Interviewer: The target is the GIY-YIG domain of UvrABC system protein C from Thermosipho africanus: EKPGVYIFKNGSEYIYIGKAKNLKRRLNSHFSLKEEKSRLIVEESNSLEVIIVKNEKEALLLEATLIFKHKPKYNI

The starting nanobody is: EVQLVESGGGVVQPGGSLRLSCAASGFTYDIYLDYWYRQAAGIERELIAAIFILGDTSYVDSVKGRFTISRDNSENTMYLQMNSLRAEDTGLYYCARLNIVPVGSPRPSRKIWGQGTLVTVSS

Where do they meet?

Designer: All structures and binding changes here come from computation, not measurement. Numbering runs sequentially along each chain, without an antibody scheme.

The binder's CDR3 loop pairs with the target strand spanning Asn46 to Ile51. CDR2 lies against the target helix bearing Lys24, Leu27 and Asn28, and reaches Leu33 in the following loop. CDR1 and framework residue Leu47 meet another target helix around Val42. This starting design is our reference, and any design that beats the reference replaces it.

Interviewer: What does p.Leu54Asp + p.Ser58Tyr do in the binder's CDR2?

Designer: It is predicted to weaken binding greatly. In the reference, Leu54 rests against target Asn28 and hydrogen-bonds to it through the backbone, while Ser58 touches target Leu33 and bonds to its backbone. The mutant cannot be placed reliably on the target, so its contacts are unknown, and neither mutation can be blamed alone.

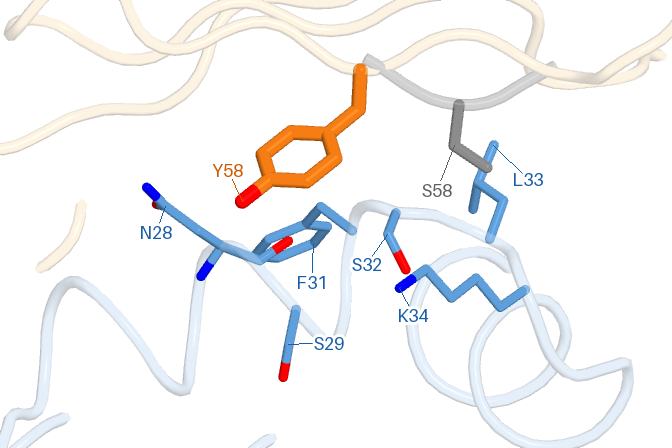
The p.Ser58Tyr mutation, with the old side chain gray, the new one orange, and target residues including Asn28, Leu33 and Lys34 blue. Dashes in these pictures mark polar contacts in a single prediction; a bond that most other predictions lack is treated as absent in the text.

Interviewer: And p.Arg110Gly, in CDR3?

Designer: It scores below the reference. Arg110 only grazes target Gly11 and Asn46, and glycine grazes Asn46 and Ser47. Elsewhere, binder Ile31 gains contact with target Lys24, while binder Ile100 loses target Leu27. Glycine may loosen the loop that positions Ile100.

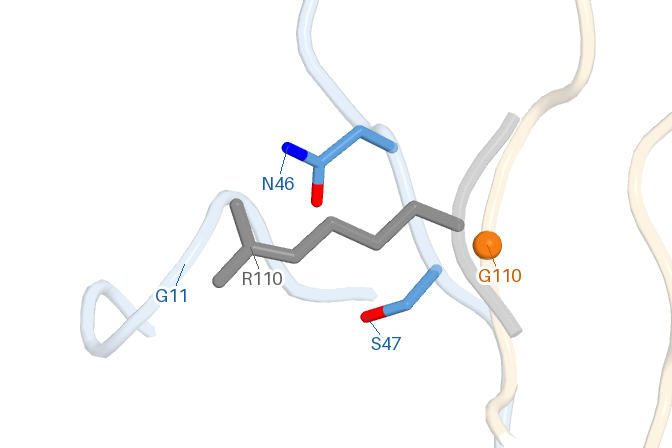
The p.Arg110Gly mutation beside target Gly11, Asn46 and Ser47.

Interviewer: What about its neighbor, with p.Lys111Asn?

Designer: That is computed to be highly unfavorable. Lys111 hydrogen-bonds to the backbone of target Val42 and Ser45, and lies against Asn46, pairing backbones with it. No dependable arrangement emerges for the mutant. Asparagine is probably too short to reach the carbonyl oxygens that lysine's charged tip serves.

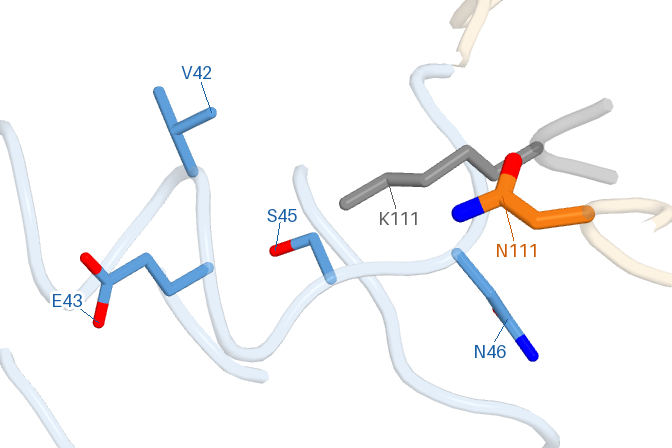
The p.Lys111Asn mutation with target Val42, Glu43, Ser45 and Asn46.

Interviewer: How does p.Ile100Tyr fare?

Designer: It comes out far behind in the prediction. Ile100, in CDR3, sits on a hydrophobic patch formed by target Leu27, Leu48 and Val50. The tyrosine design has no trustworthy docked structure, but a long, polar-tipped ring plausibly fits that patch less well than compact isoleucine.

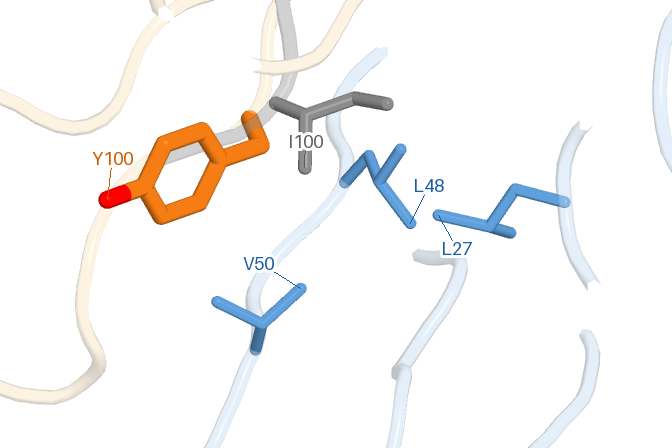
The p.Ile100Tyr mutation with target Leu27, Leu48 and Val50.

Interviewer: And p.Val101His, one position along?

Designer: It underperforms in silico. Histidine keeps valine's backbone hydrogen bonds to target Leu48 and Val50 and adds contact with Glu49, but binder Ile100 loses its contact with target Leu27. Valine's beta-branched side chain favors an extended backbone, which may help seat its neighbor.

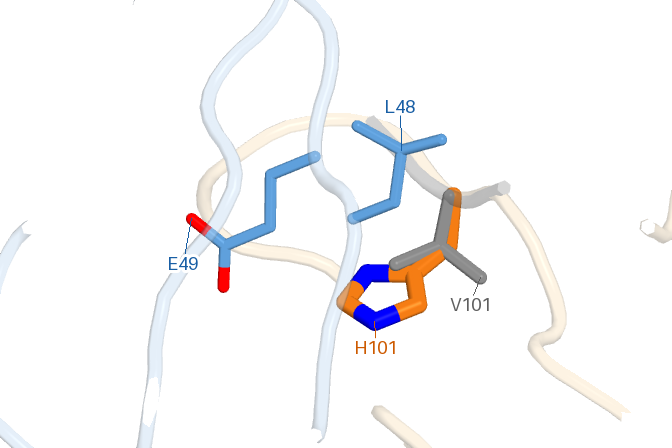
The p.Val101His mutation beside target Leu48 and Glu49.

Interviewer: What happens with p.Leu33Ile in the binder's CDR1?

Designer: It is predicted to strengthen binding, and this design becomes the reference. Both side chains merely brush target Leu27 and Leu48, so the contacts do not explain the gain.

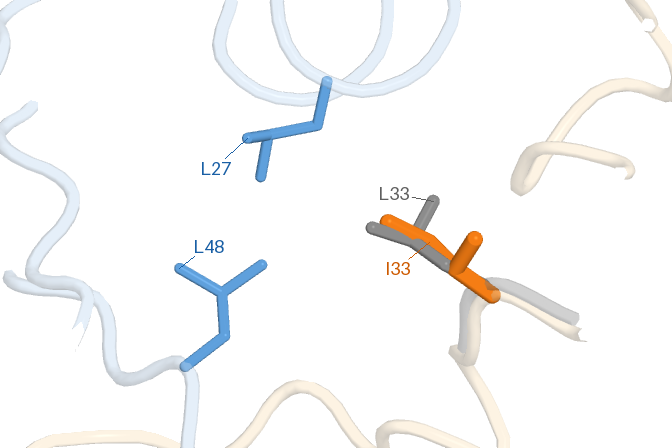
The binder's p.Leu33Ile mutation near target Leu27 and Leu48.

Interviewer: On that background, what does p.Leu54His do?

Designer: It scores far below the reference. Leucine's packing and backbone hydrogen bond with target Asn28 both disappear, leaving histidine only skimming target Lys24. Binder Ile53 also loses contact with Asn28. I infer that leucine helps hold this part of CDR2 against the helix, so even a backbone bond can depend on the side chain.

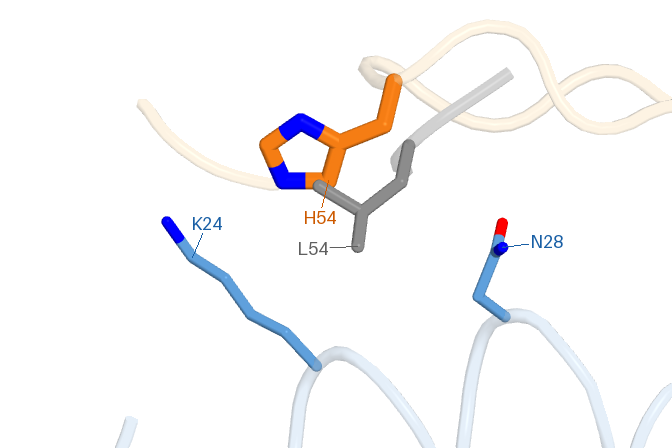
The p.Leu54His mutation with target Lys24 and Asn28.

Interviewer: And p.Tyr59Thr, further along CDR2?

Designer: The prediction is essentially unchanged, so the reference stays. Either residue makes only glancing contact with target Leu33 and Lys34, suggesting that the ring contributes little.

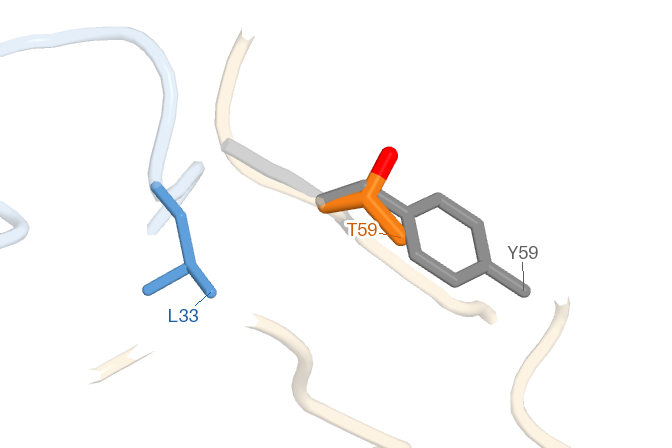
The p.Tyr59Thr mutation near target Leu33.

Interviewer: What comes of p.Ile31Asp + p.Ser109Asn?

Designer: The pair comes out ahead in the prediction, and both are carried forward. In CDR1, Ile31 hardly reaches target Lys24, whereas negatively charged Asp31 forms a salt bridge with it. In CDR3, Ser109 just brushes target Asn46 and Ser47, whereas the longer Asn109 hydrogen-bonds to the backbone of target Leu48. Binder Lys64 also stops packing against target Lys34. Either new polar contact could help, but their contributions cannot be separated.

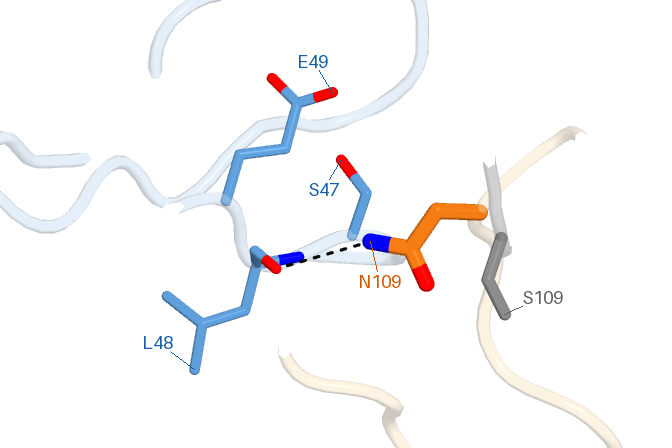
The p.Ser109Asn mutation with target Ser47, Leu48 and Glu49.

Interviewer: How about p.Tyr35His, in CDR1?

Designer: It outperforms the reference in silico and takes its place. Histidine rests on target Val42 as tyrosine does, and binder Leu47 gains a backbone hydrogen bond to target Glu43. The smaller ring may let the framework settle more closely against that helix.

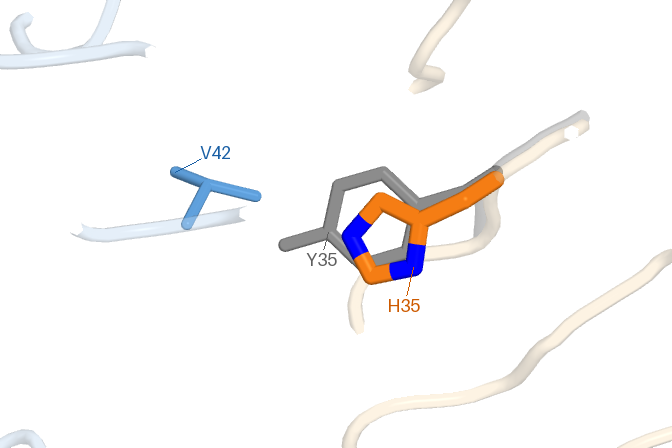
The p.Tyr35His mutation beside target Val42.

Interviewer: What does p.Val101Ile + p.Lys111Ile give?

Designer: A design computed to be much less favorable. Ile101 preserves the backbone bonds to target Leu48 and Val50. Ile111 keeps the packing and backbone pairing with target Asn46, but its hydrocarbon side chain cannot replace lysine's bonds to Val42 and Ser45. That loss is the likelier cause, although the design does not isolate it.

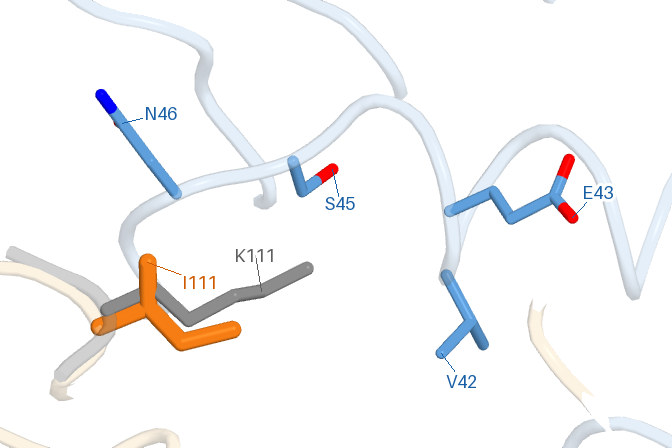
The p.Lys111Ile mutation with target Val42, Glu43, Ser45 and Asn46.

Interviewer: And p.Ser58Tyr on its own?

Designer: It is predicted to weaken binding. Tyrosine leans on target Lys34 and Arg39, giving up serine's contact and hydrogen bond with target Leu33. Binder Leu47 also loses target Val42. A small hydroxyl-bearing residue seems to suit this close approach to the target's backbone.

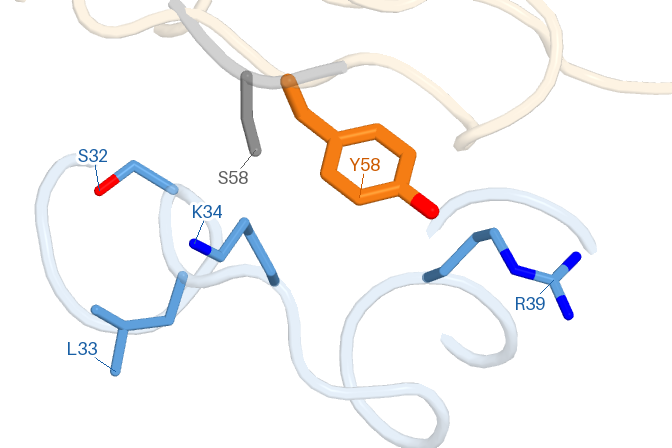
The p.Ser58Tyr mutation with target Ser32, Leu33, Lys34 and Arg39.

Interviewer: How does p.Ser58Phe compare with the reference?

Designer: It scores below it. Phenylalanine touches target Leu33 and Arg39 but lacks serine's hydrogen bond. Binder Phe52 gains contact with target Leu33, yet binder Leu47 loses target Leu33 and Val42, and binder Ile53 loses target Leu27. Both aromatic replacements thus appear to cost a bond and disturb the surrounding packing.

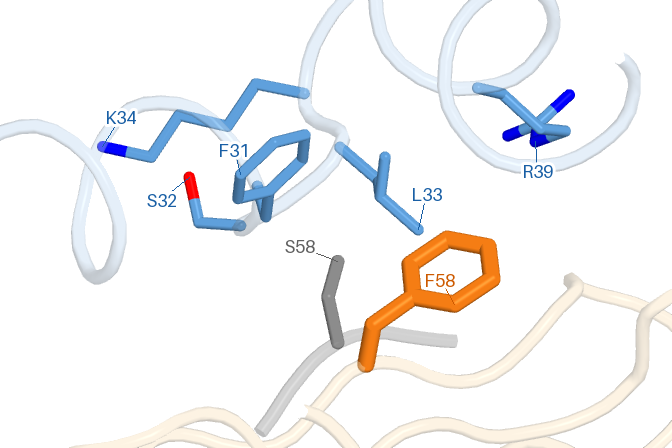
The p.Ser58Phe mutation with target residues including Leu33, Lys34 and Arg39.

Interviewer: Back in CDR3, what about p.Val103Pro + p.Lys111Arg?

Designer: It underperforms by a wide margin in silico. Pro103 retains valine's contacts with target Glu49 and Ile51, but it has no backbone NH, and the hydrogen bond with Val50 is gone. Arg111 still bonds to target Val42 and Ser45, yet loses both packing and backbone pairing with Asn46. Binder Ile100 gains contact with target Val50. The strand pairing seems to fray at both ends, though each mutation's share is unknown.

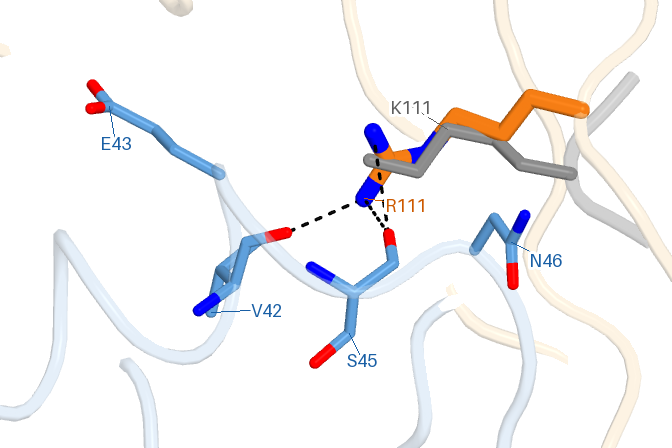
The p.Lys111Arg mutation with target Val42, Glu43, Ser45 and Asn46.

Interviewer: What does p.Val101Gly do?

Designer: It comes out behind in the prediction. The backbone bonds to target Leu48 and Val50 persist, so the contacts offer no explanation. Glycine and histidine both favor strands less than valine does, which could account for both results.

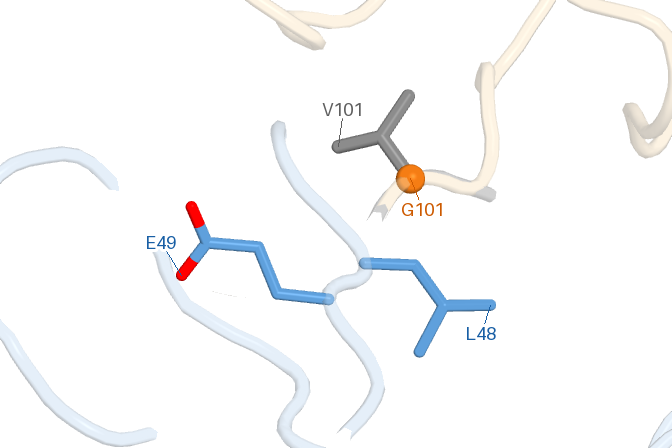
The p.Val101Gly mutation beside target Leu48 and Glu49.

Interviewer: And p.Tyr59Trp?

Designer: It scores about level with the reference and is not kept. Tryptophan, like tyrosine, only skims target Leu33 and Lys34. Binder Lys64 no longer sits near the like charge of target Lys34, with no evident benefit.

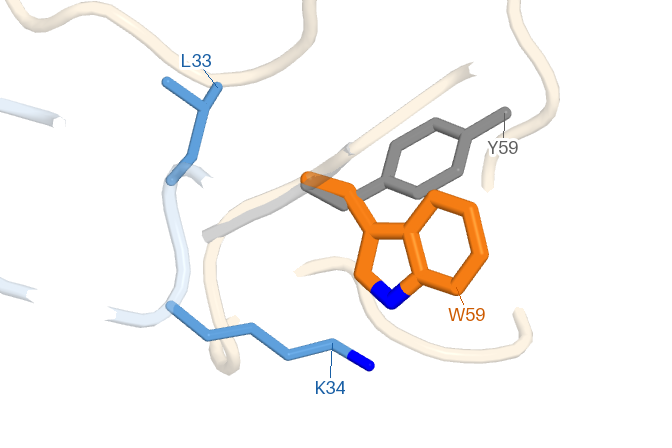
The p.Tyr59Trp mutation near target Leu33 and Lys34.

Interviewer: Which design is best overall?

Designer: The one carrying p.Ile31Asp + p.Leu33Ile + p.Tyr35His + p.Ser109Asn. It is predicted to bind far better than the start, with a confidently modelled interface.

Its sequence is: EVQLVESGGGVVQPGGSLRLSCAASGFTYDDYIDHWYRQAAGIERELIAAIFILGDTSYVDSVKGRFTISRDNSENTMYLQMNSLRAEDTGLYYCARLNIVPVGSPRPNRKIWGQGTLVTVSS

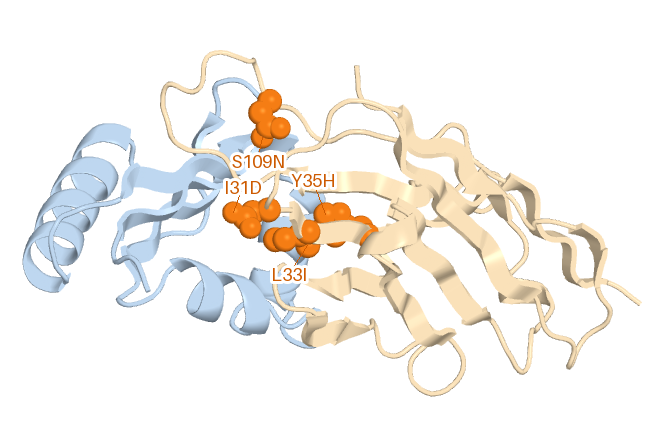
The final complex, with the target pale blue, the binder pale orange, and side chains that differ from the start as orange spheres.

Interviewer: So what does this target want from a binder?

Designer: The predictions favor a CDR3 that pairs with the target's strand through the backbones of Val101, Val103 and Lys111. That appears to call for a strand-forming side chain at 101, a backbone NH at 103, and lysine at 111 to reach the backbone of target Val42 and Ser45. Aliphatic Leu98 and Ile100 cover the surface around target Leu48.

In CDR2, they favor leucine at 54, within the stretch from Phe52 to Asp56 that surrounds target Asn28, and a small hydrogen-bonding serine at 58 beside target Leu33. Framework Leu47 adds hydrophobic contact nearby. In CDR1, they prefer isoleucine at 33 and histidine's smaller ring at 35. Acidic Asp31, facing target Lys24, and polar Asn109, facing the backbone of target Leu48, are supported as a pair.

Binder position 59 tolerates both smaller and larger residues. The predictions argue against aromatic rings at 58, tyrosine at 100, histidine at 54 or 101, glycine at 101 or 110, and replacing Lys111.